Mutating a minibinder against a Pseudomonas DUF294 domain-containing protein

The target was a DUF294 domain-containing protein from Pseudomonas, possibly a single domain of it, and the binder was a 91-residue minibinder. Nothing was tested at the bench: all structures and effects on binding are a model's predictions.

Target sequence: MLARKNGEKATLDLKVQGLTPFVDGARLLALANGIGAINTLERLRQLVSKQVIEPLDGAAYEEAYHFIQQTRMQQHQRQTRENQPYSNRVDPDSLNHLDRRILRESLRQAQRLQSSLALRYQL

Starting design: DDDDDEDDIEEMEKTLKKAAKKNMTVDELFKKLGPIFKKLDKKRVKEGEKAEEKDDLEALIVGDKVNKLINKFWRVVLKMLEKEKEKKEDN

A model of the two together, with the target as the first chain:
């Protein structure tokens, strides 16, 4: 059973907590480096090409972004099949152990990207 | 300790809301929030490491409030930078 906070079952917002750091971070870095690509993965690839992001970090960010997006799309497909309202929130308990570990690592990569932004702006 | 965190969170929320309403510069935002950001970011990393040692579920949800606030901080910064670029292109 998931731990509760404030009397509600804890869930994770895959869009706000998972995807937004990559979308905003890649867009911010693309803007700062004159990259005109509009797709988040293409921005990351061009940032690696320009040596703004180290290749191993860029690969980890792409893998994390892809996994979170795949998880979100699977959640929406289930909601559609079950005639449920659209939601980007996932119950971590609904994931198998491997997927939970990969999701946790993916969120850590989002935090690592934000830390690199903080260093860039001397925060 | 928890009281200090809530004060920092409130100050960051207040400043981000103010920045969205007024023509605050990115430099002004960094000066106002830099120390708070660094403190909260360090704490979020350490709390995440401690939660990971316990179990995967806690690691996924720990620091949700701080995570959302840091995400909003970078979104505000992004919007400020985009607005600055639009002004340069118009000129």
């Amino acid at each position: 059973m998931l731990a509760r906070k404030n009397g509600e079952k804890a869930t994770l917002d895959l869009k706000v907590q998972g995807l937004t750091p990559f979308v905003d971070g890649a867009r911010l870095l693309a803007l700062a480096n004159g990259i005109g690509a509009i797709n988040t993965l293409e921005r990351l690839r061009q940032l690696v090409s320009k040596q703004v992001i180290e290749p191993l970090d860029g690969a980890a960010y792409e893998e994390a972004y892809h996994f979170i997006q795949q998880t979100r799309m699977q959640q929406h497909q289930r909601q559609t099949r079950e005639n449920q309202p659209y939601s980007n929130r996932v119950d971590p308990d609904s994931l198998n152990h491997l997927d939970r570990r990969i999701l946790r690592e993916s969120l850590r990569q989002a935090q690592r990207l934000q830390s690199s932004l903080a260093l860039r702006y001397q925060l | 300790d928890d009281d200090d965190d809530e004060d920092d969170i409130e100050e960051m929320e207040k400043t981000l809301k103010k920045a969205a309403k007024k023509n605050m510069t990115v430099d002004e935002l960094f000066k106002k929030l830099g120390p708070i950001f660094k403190k909260l970011d360090k704490k979020r990393v350490k709390e995440g490491e401690k939660a990971e040692e316990k179990d995967d579920l806690e690691a996924l949800i720990v620091g949700d409030k701080v995570n959302k606030l840091i995400n909003k901080f970078w979104r505000v910064v992004l919007k400020m930078l985009e607005k600055e670029k639009e002004k340069k292109e118009d000129n």

The starting design lay against the target with its second and third helices. At one end, binder Phe30, Phe37, Phe73 and Trp74 gathered around target Leu123, with Trp74 also reaching Leu28, Leu117, Ala118 and Tyr121. Nearby, binder Arg75 and Glu82 paired with target Asp24 and Arg27. In the middle, binder Asn67 and Asn71 hydrogen-bonded to target Gln111 and Gln114, respectively. At the other end, binder Leu57 and Leu60 rested against target Pro92, and binder Glu52 formed salt bridges with target Arg104 and Arg108. Every mutation below was made in the binder.

Step 1. Asparagine 71 was changed to glutamate and leucine 78 to asparagine, both in helix 3. The predicted effect was strongly negative. Glu71 kept the hydrogen bond to target Gln114 but lost the one to the backbone of Val16, and it brought a negative charge near target Asp24. Asn78 made backbone hydrogen bonds to the target but set a polar group against target Leu28. Either mismatch could have been costly, and the starting design was kept.

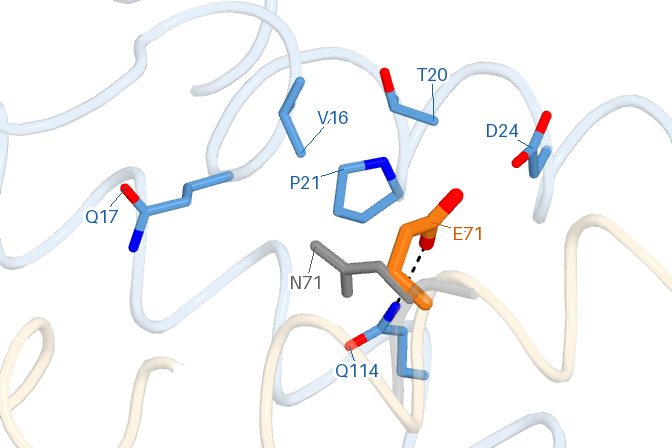
Asparagine 71 to glutamate, with the old side chain in gray, the new one in orange, and target residues including Val16, Asp24 and Gln114 in blue. These views use one predicted model apiece and draw its polar contacts as dashes; the description keeps to bonds found in a majority of the models.

Step 2. Leucine 60 and leucine 78, in helix 3, both became methionine, with a negative predicted effect. Met60 still touched target Arg104 but no longer Pro92 or Leu103, while Met78 held target Arg27 and Leu28 and let go of Asp24. Methionine is nonpolar too, so leucine's branched shape may have mattered at one or both sites. Neither mutation was retained.

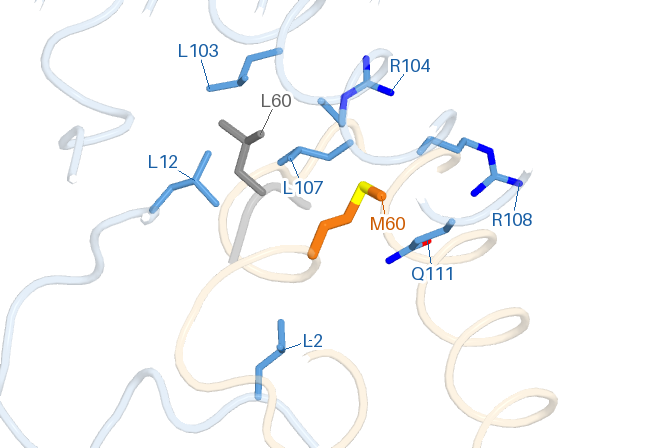
Leucine 60 to methionine, near target Leu103, Arg104 and Leu107.

Step 3. Valine 45 to asparagine, in helix 2, was combined with asparagine 67 to glutamine, in helix 3. The predicted effect was positive. Val45 had made no consistent contact, whereas Asn45 hydrogen-bonded to target Ser115. The longer Gln67 traded a hydrogen bond to target Gln111 for one to Gln114, and it also lay against Val16 and Gln17. Both amides seemed suited to this polar stretch, though their contributions could not be separated. This became the best design so far.

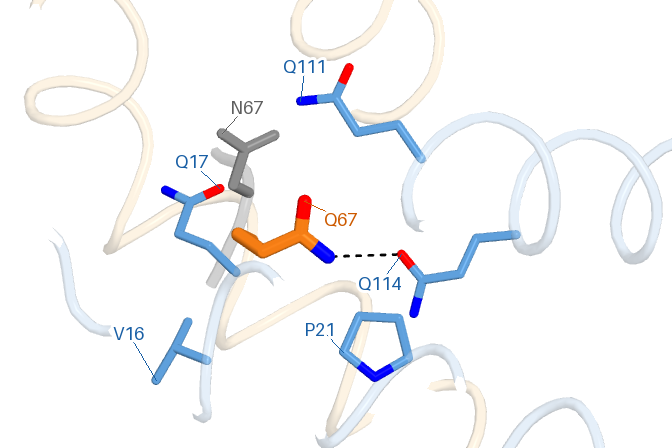
Asparagine 67 to glutamine, with target Val16, Gln17, Gln111 and Gln114.

Step 4. Leucine 57 to arginine and phenylalanine 73 to tyrosine, both in helix 3, had a negative predicted effect. Leu57 had nestled among target Leu12, Pro92, Arg100, Leu103 and Arg104. Of these, Arg57 kept only Pro92, while gaining a salt bridge to Asp93 and a hydrogen bond to the backbone of Ala10. Tyr73 lost phenylalanine's contact with target Leu123. The new polar bonds apparently did not repay the lost packing, and the pair was dropped.

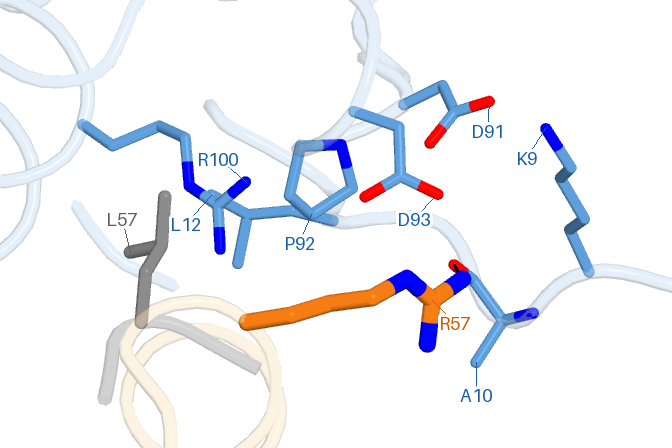
Leucine 57 to arginine, with target Ala10, Pro92 and Asp93.

Step 5. Glutamate 52, in helix 2, was mutated to isoleucine, and aspartate 56, in the following loop, to threonine. The predicted effect was neutral. Ile52 gave up salt bridges to target Arg108 and Arg112, but it leaned against Arg104 and Arg108 and removed a like charge near Glu105, changes that may have balanced. Thr56, like the aspartate, only grazed target Arg104. The step 3 design stayed in place.

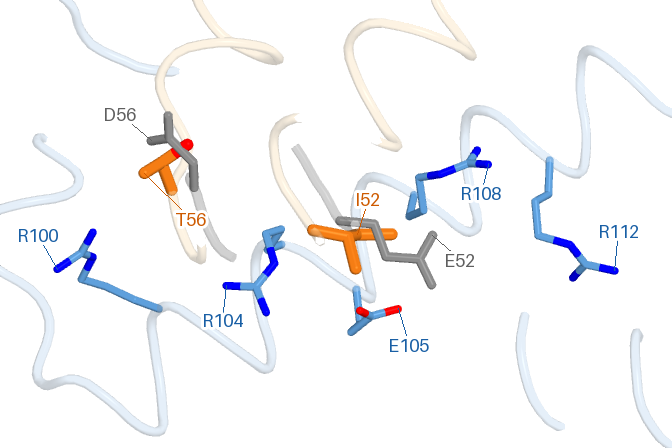
Glutamate 52 to isoleucine and aspartate 56 to threonine, near target Arg104, Glu105, Arg108 and Arg112.

Step 6. Aspartate 56 to proline came with glycine 63 to glutamate, in helix 3. Here the predicted effect was negative. Neither position had much contact before or after, so direct interactions explain little. Binder Asp55, however, lost its salt bridges to target Arg101 and Arg104, perhaps because proline constrained the loop. Both mutations were discarded.

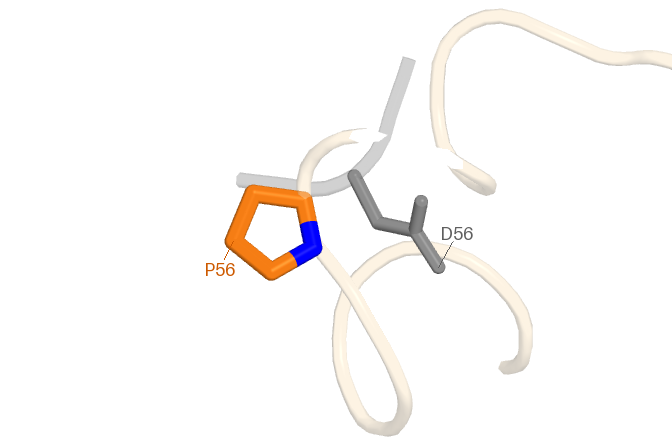
Aspartate 56 to proline, with no target residue near enough to be shown.

Step 7. Arginine 44 to glutamine and glutamate 52 to aspartate, both in helix 2, left predicted binding about the same. Gln44 lost arginine's hydrogen bond to target Gln114 and only brushed Gln111. The shorter Asp52 paired with target Arg104 and Arg108 and no longer crowded Glu105. A loss and a gain may have cancelled, or both may have been small. The pair was not adopted.

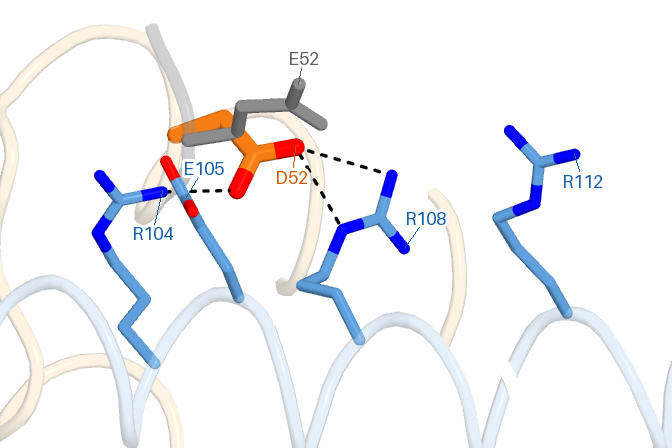
Glutamate 52 to aspartate, with target Arg104, Glu105, Arg108 and Arg112.

Step 8. Changing asparagine 71 to methionine and phenylalanine 73 to threonine gave a negative predicted effect. Met71 still touched target Thr20 and Pro21 but lacked the hydrogen bonds to Val16 and Gln114. Thr73 did not hold target Leu123. As in step 1, the bond to the Val16 backbone had gone, which suggests a role for asparagine's amide. The best design so far was unchanged.

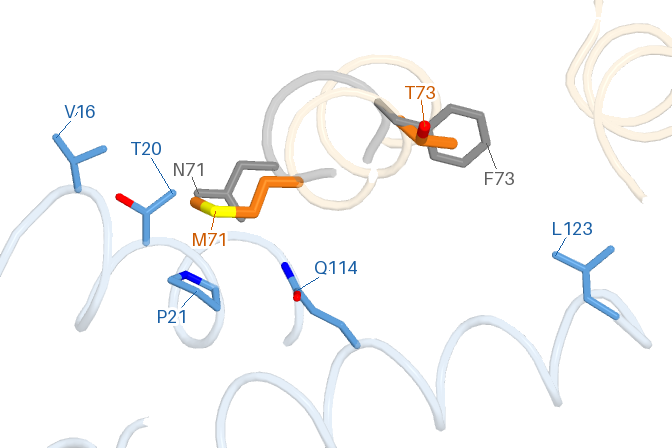
Asparagine 71 to methionine and phenylalanine 73 to threonine, with target Val16, Pro21, Gln114 and Leu123.

Step 9. Aspartate 55, in the loop, became glutamate, and leucine 60 became valine. The effect was predicted to be negative. Glu55 touched target Arg104 but lacked aspartate's salt bridges to Arg101 and Arg104. Leu60 had lain against target Leu107, with its backbone hydrogen-bonded to Gln17, and the smaller valine scarcely reached either. Side-chain length probably mattered at one or both positions, and neither change was kept.

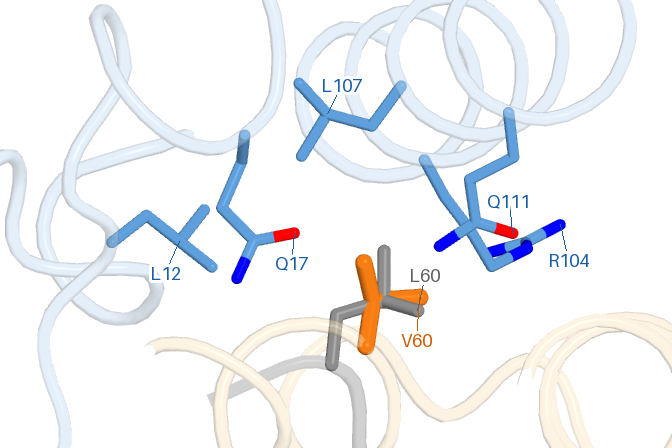
Leucine 60 to valine, with target Gln17, Arg104, Leu107 and Gln111.

Step 10. Aspartate 64 to threonine and lysine 68 to valine were made together in helix 3. The predicted effect was negligible. Thr64 exchanged a hydrogen bond to target Gln17 and a salt bridge to Arg89 for contact with Leu2 and Ala3. Val68 lost lysine's contact with target Val16. The old interactions therefore seemed replaceable, but the step 3 design remained the best so far.

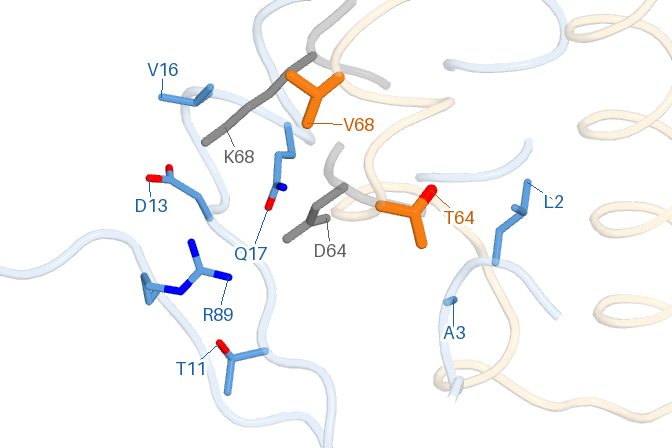
Aspartate 64 to threonine and lysine 68 to valine, with target Leu2, Ala3, Val16, Gln17 and Arg89.

Step 11. For aspartate 41 to tyrosine, in helix 2, with leucine 57 to glutamate, the predicted effect was negative. Asp41 had hardly met the target, whereas Tyr41 covered target Gln114, Ser115 and Ala118, although binder Phe37 lost Ala118 and Asn45 lost Ser115. Glu57 formed a salt bridge with target Arg100 but left Leu12, Pro92 and Leu103. Either charge at position 57 had now accompanied a decline, hinting that nonpolar packing mattered more there. The pair was set aside.

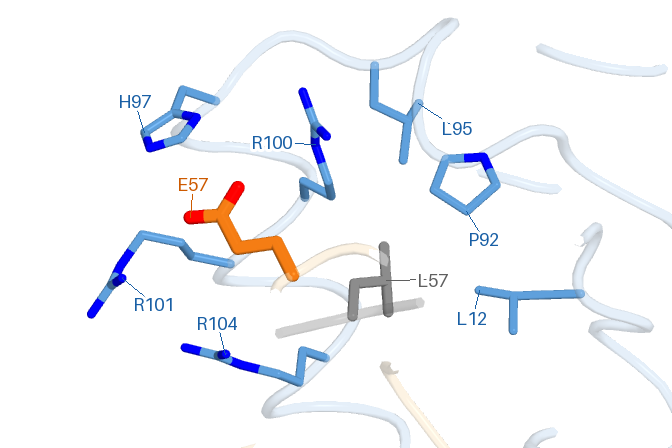
Leucine 57 to glutamate, with target Leu12, Pro92, His97 and Arg100.

Step 12. Glutamate 52 to glutamine and glutamate 58 to serine, in helix 3, had no appreciable predicted effect. Gln52 replaced its salt bridges with a hydrogen bond to target Arg104. Ser58 lost contact with target Pro92 but removed a like charge near Asp93. As in step 5, a charge at position 52 appeared dispensable. Neither mutation went forward.

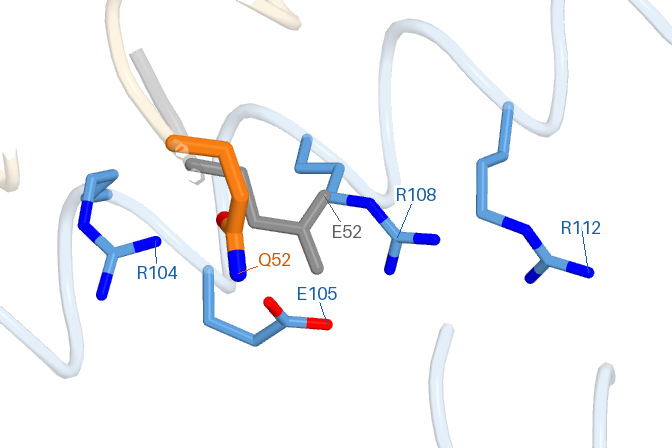
Glutamate 52 to glutamine, near target Arg104, Arg108 and Arg112.

Step 13. Aspartate 56 was changed to glycine and leucine 78 to proline. A large negative effect was predicted. Gly56 made no lasting contact, and Pro78 kept target Leu28 but lost Arg27. Proline lacks the backbone NH that a helix needs, so it may have disturbed helix 3 near Trp74, while glycine may have loosened the loop. Both were rejected.

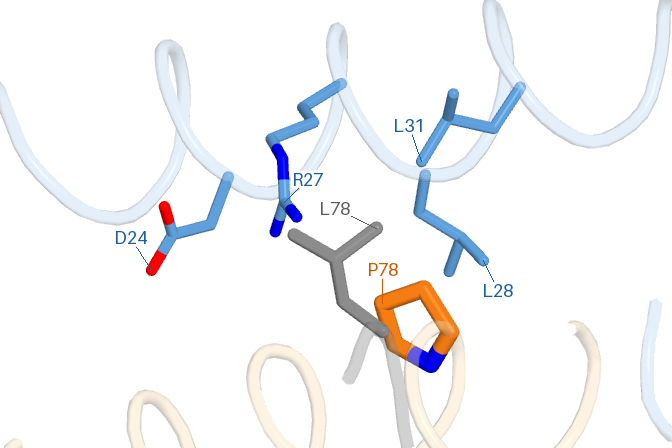
Leucine 78 to proline, with target Asp24, Arg27, Leu28 and Leu31.

Step 14. Leucine 57 to glutamine was paired with leucine 60 to tyrosine, and the predicted effect was negative. Gln57 gave up leucine's packing and only skimmed target Arg100. Tyr60 met target Arg108 instead of Leu107 and Gln17. A polar side chain and a bulky ring apparently could not stand in for the leucines, so the step 3 design was retained.

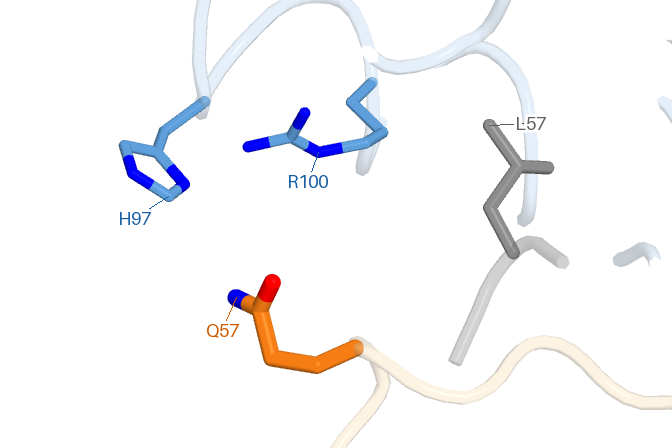
Leucine 57 to glutamine, with the old binder overlaid on the new pose beside target His97 and Arg100.

Step 15. Glutamate 52 to aspartate and aspartate 64 to glutamate had a positive predicted effect. Asp52 added target Arg104 to its salt bridges with Arg108 and Arg112 and avoided Glu105, and the backbone of binder Gly48 hydrogen-bonded to Arg108. Glu64 kept the salt bridge to target Arg89 but lost Gln17 and approached the like charge of Asp13. The contacts point more toward Asp52, but it had brought no net gain alongside Gln44 in step 7, so the credit belongs to the pair. This became the best design so far.

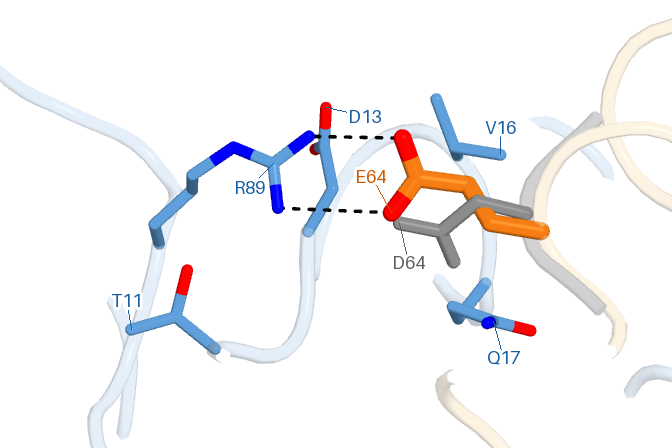
Aspartate 64 to glutamate, with target Asp13, Gln17 and Arg89.

Step 16. Arginine 44 was mutated to tyrosine and aspartate 55 to glutamate. The predicted effect was negative. Tyr44 preserved the interactions with target Gln111 and Gln114, apart from a hydrogen bond to the Gln111 backbone. Glu55 again lost the salt bridge to target Arg104. Since step 7 had tolerated a weakened position 44, Glu55 was the likelier cause, though it was never tried alone. Neither was kept.

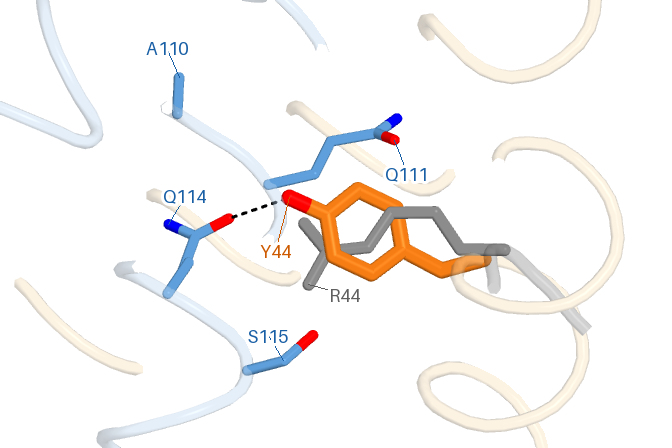
Arginine 44 to tyrosine, with target Gln111, Gln114 and Ser115.

The best design overall came from step 15 and carried Asn45, Asp52, Glu64 and Gln67. It was predicted to bind better than the starting design, with a confidently modelled interface.

Final design: DDDDDEDDIEEMEKTLKKAAKKNMTVDELFKKLGPIFKKLDKKRNKEGEKADEKDDLEALIVGEKVQKLINKFWRVVLKMLEKEKEKKEDN

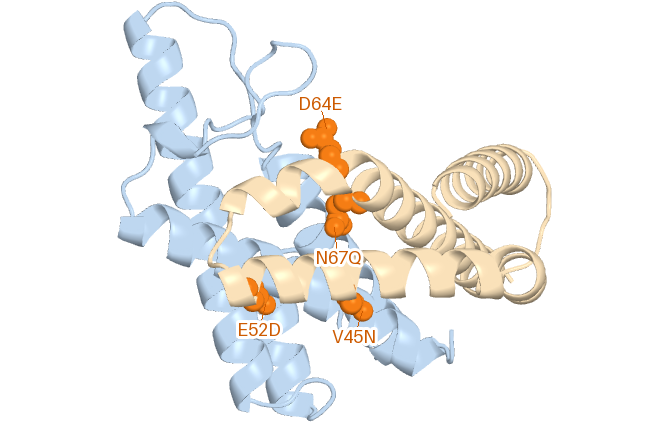
The final complex, with the target in pale blue, the binder in pale orange, and side chains that differ from the start as orange spheres.

Because mutations came in pairs, preferences at single positions are inferences. The predictions favor a binder that is nonpolar where it meets the target's leucines: Leu57 by target Leu12, Pro92 and Leu103, Leu60 by Leu107, Leu78 by Leu28, and Phe73 by Leu123. Binder Phe30, Phe37 and Trp74 also covered Leu123 but were never varied. In the middle, the predictions favor neutral amides, with Asn45 facing target Ser115, and Gln67 and Asn71 facing Val16 and Gln114. Near target Arg104, Arg108 and Arg112 they favor short acids at binder positions 52 and 55, although 52 also tolerated uncharged residues. Glu64, facing target Arg89, belonged to the best design, but that position seemed permissive too. The predictions argue against polar or charged residues at 57, replacing leucine at 60 or 78, losing the amide at 71 or the phenylalanine at 73, lengthening Asp55, and putting proline or glycine at 56.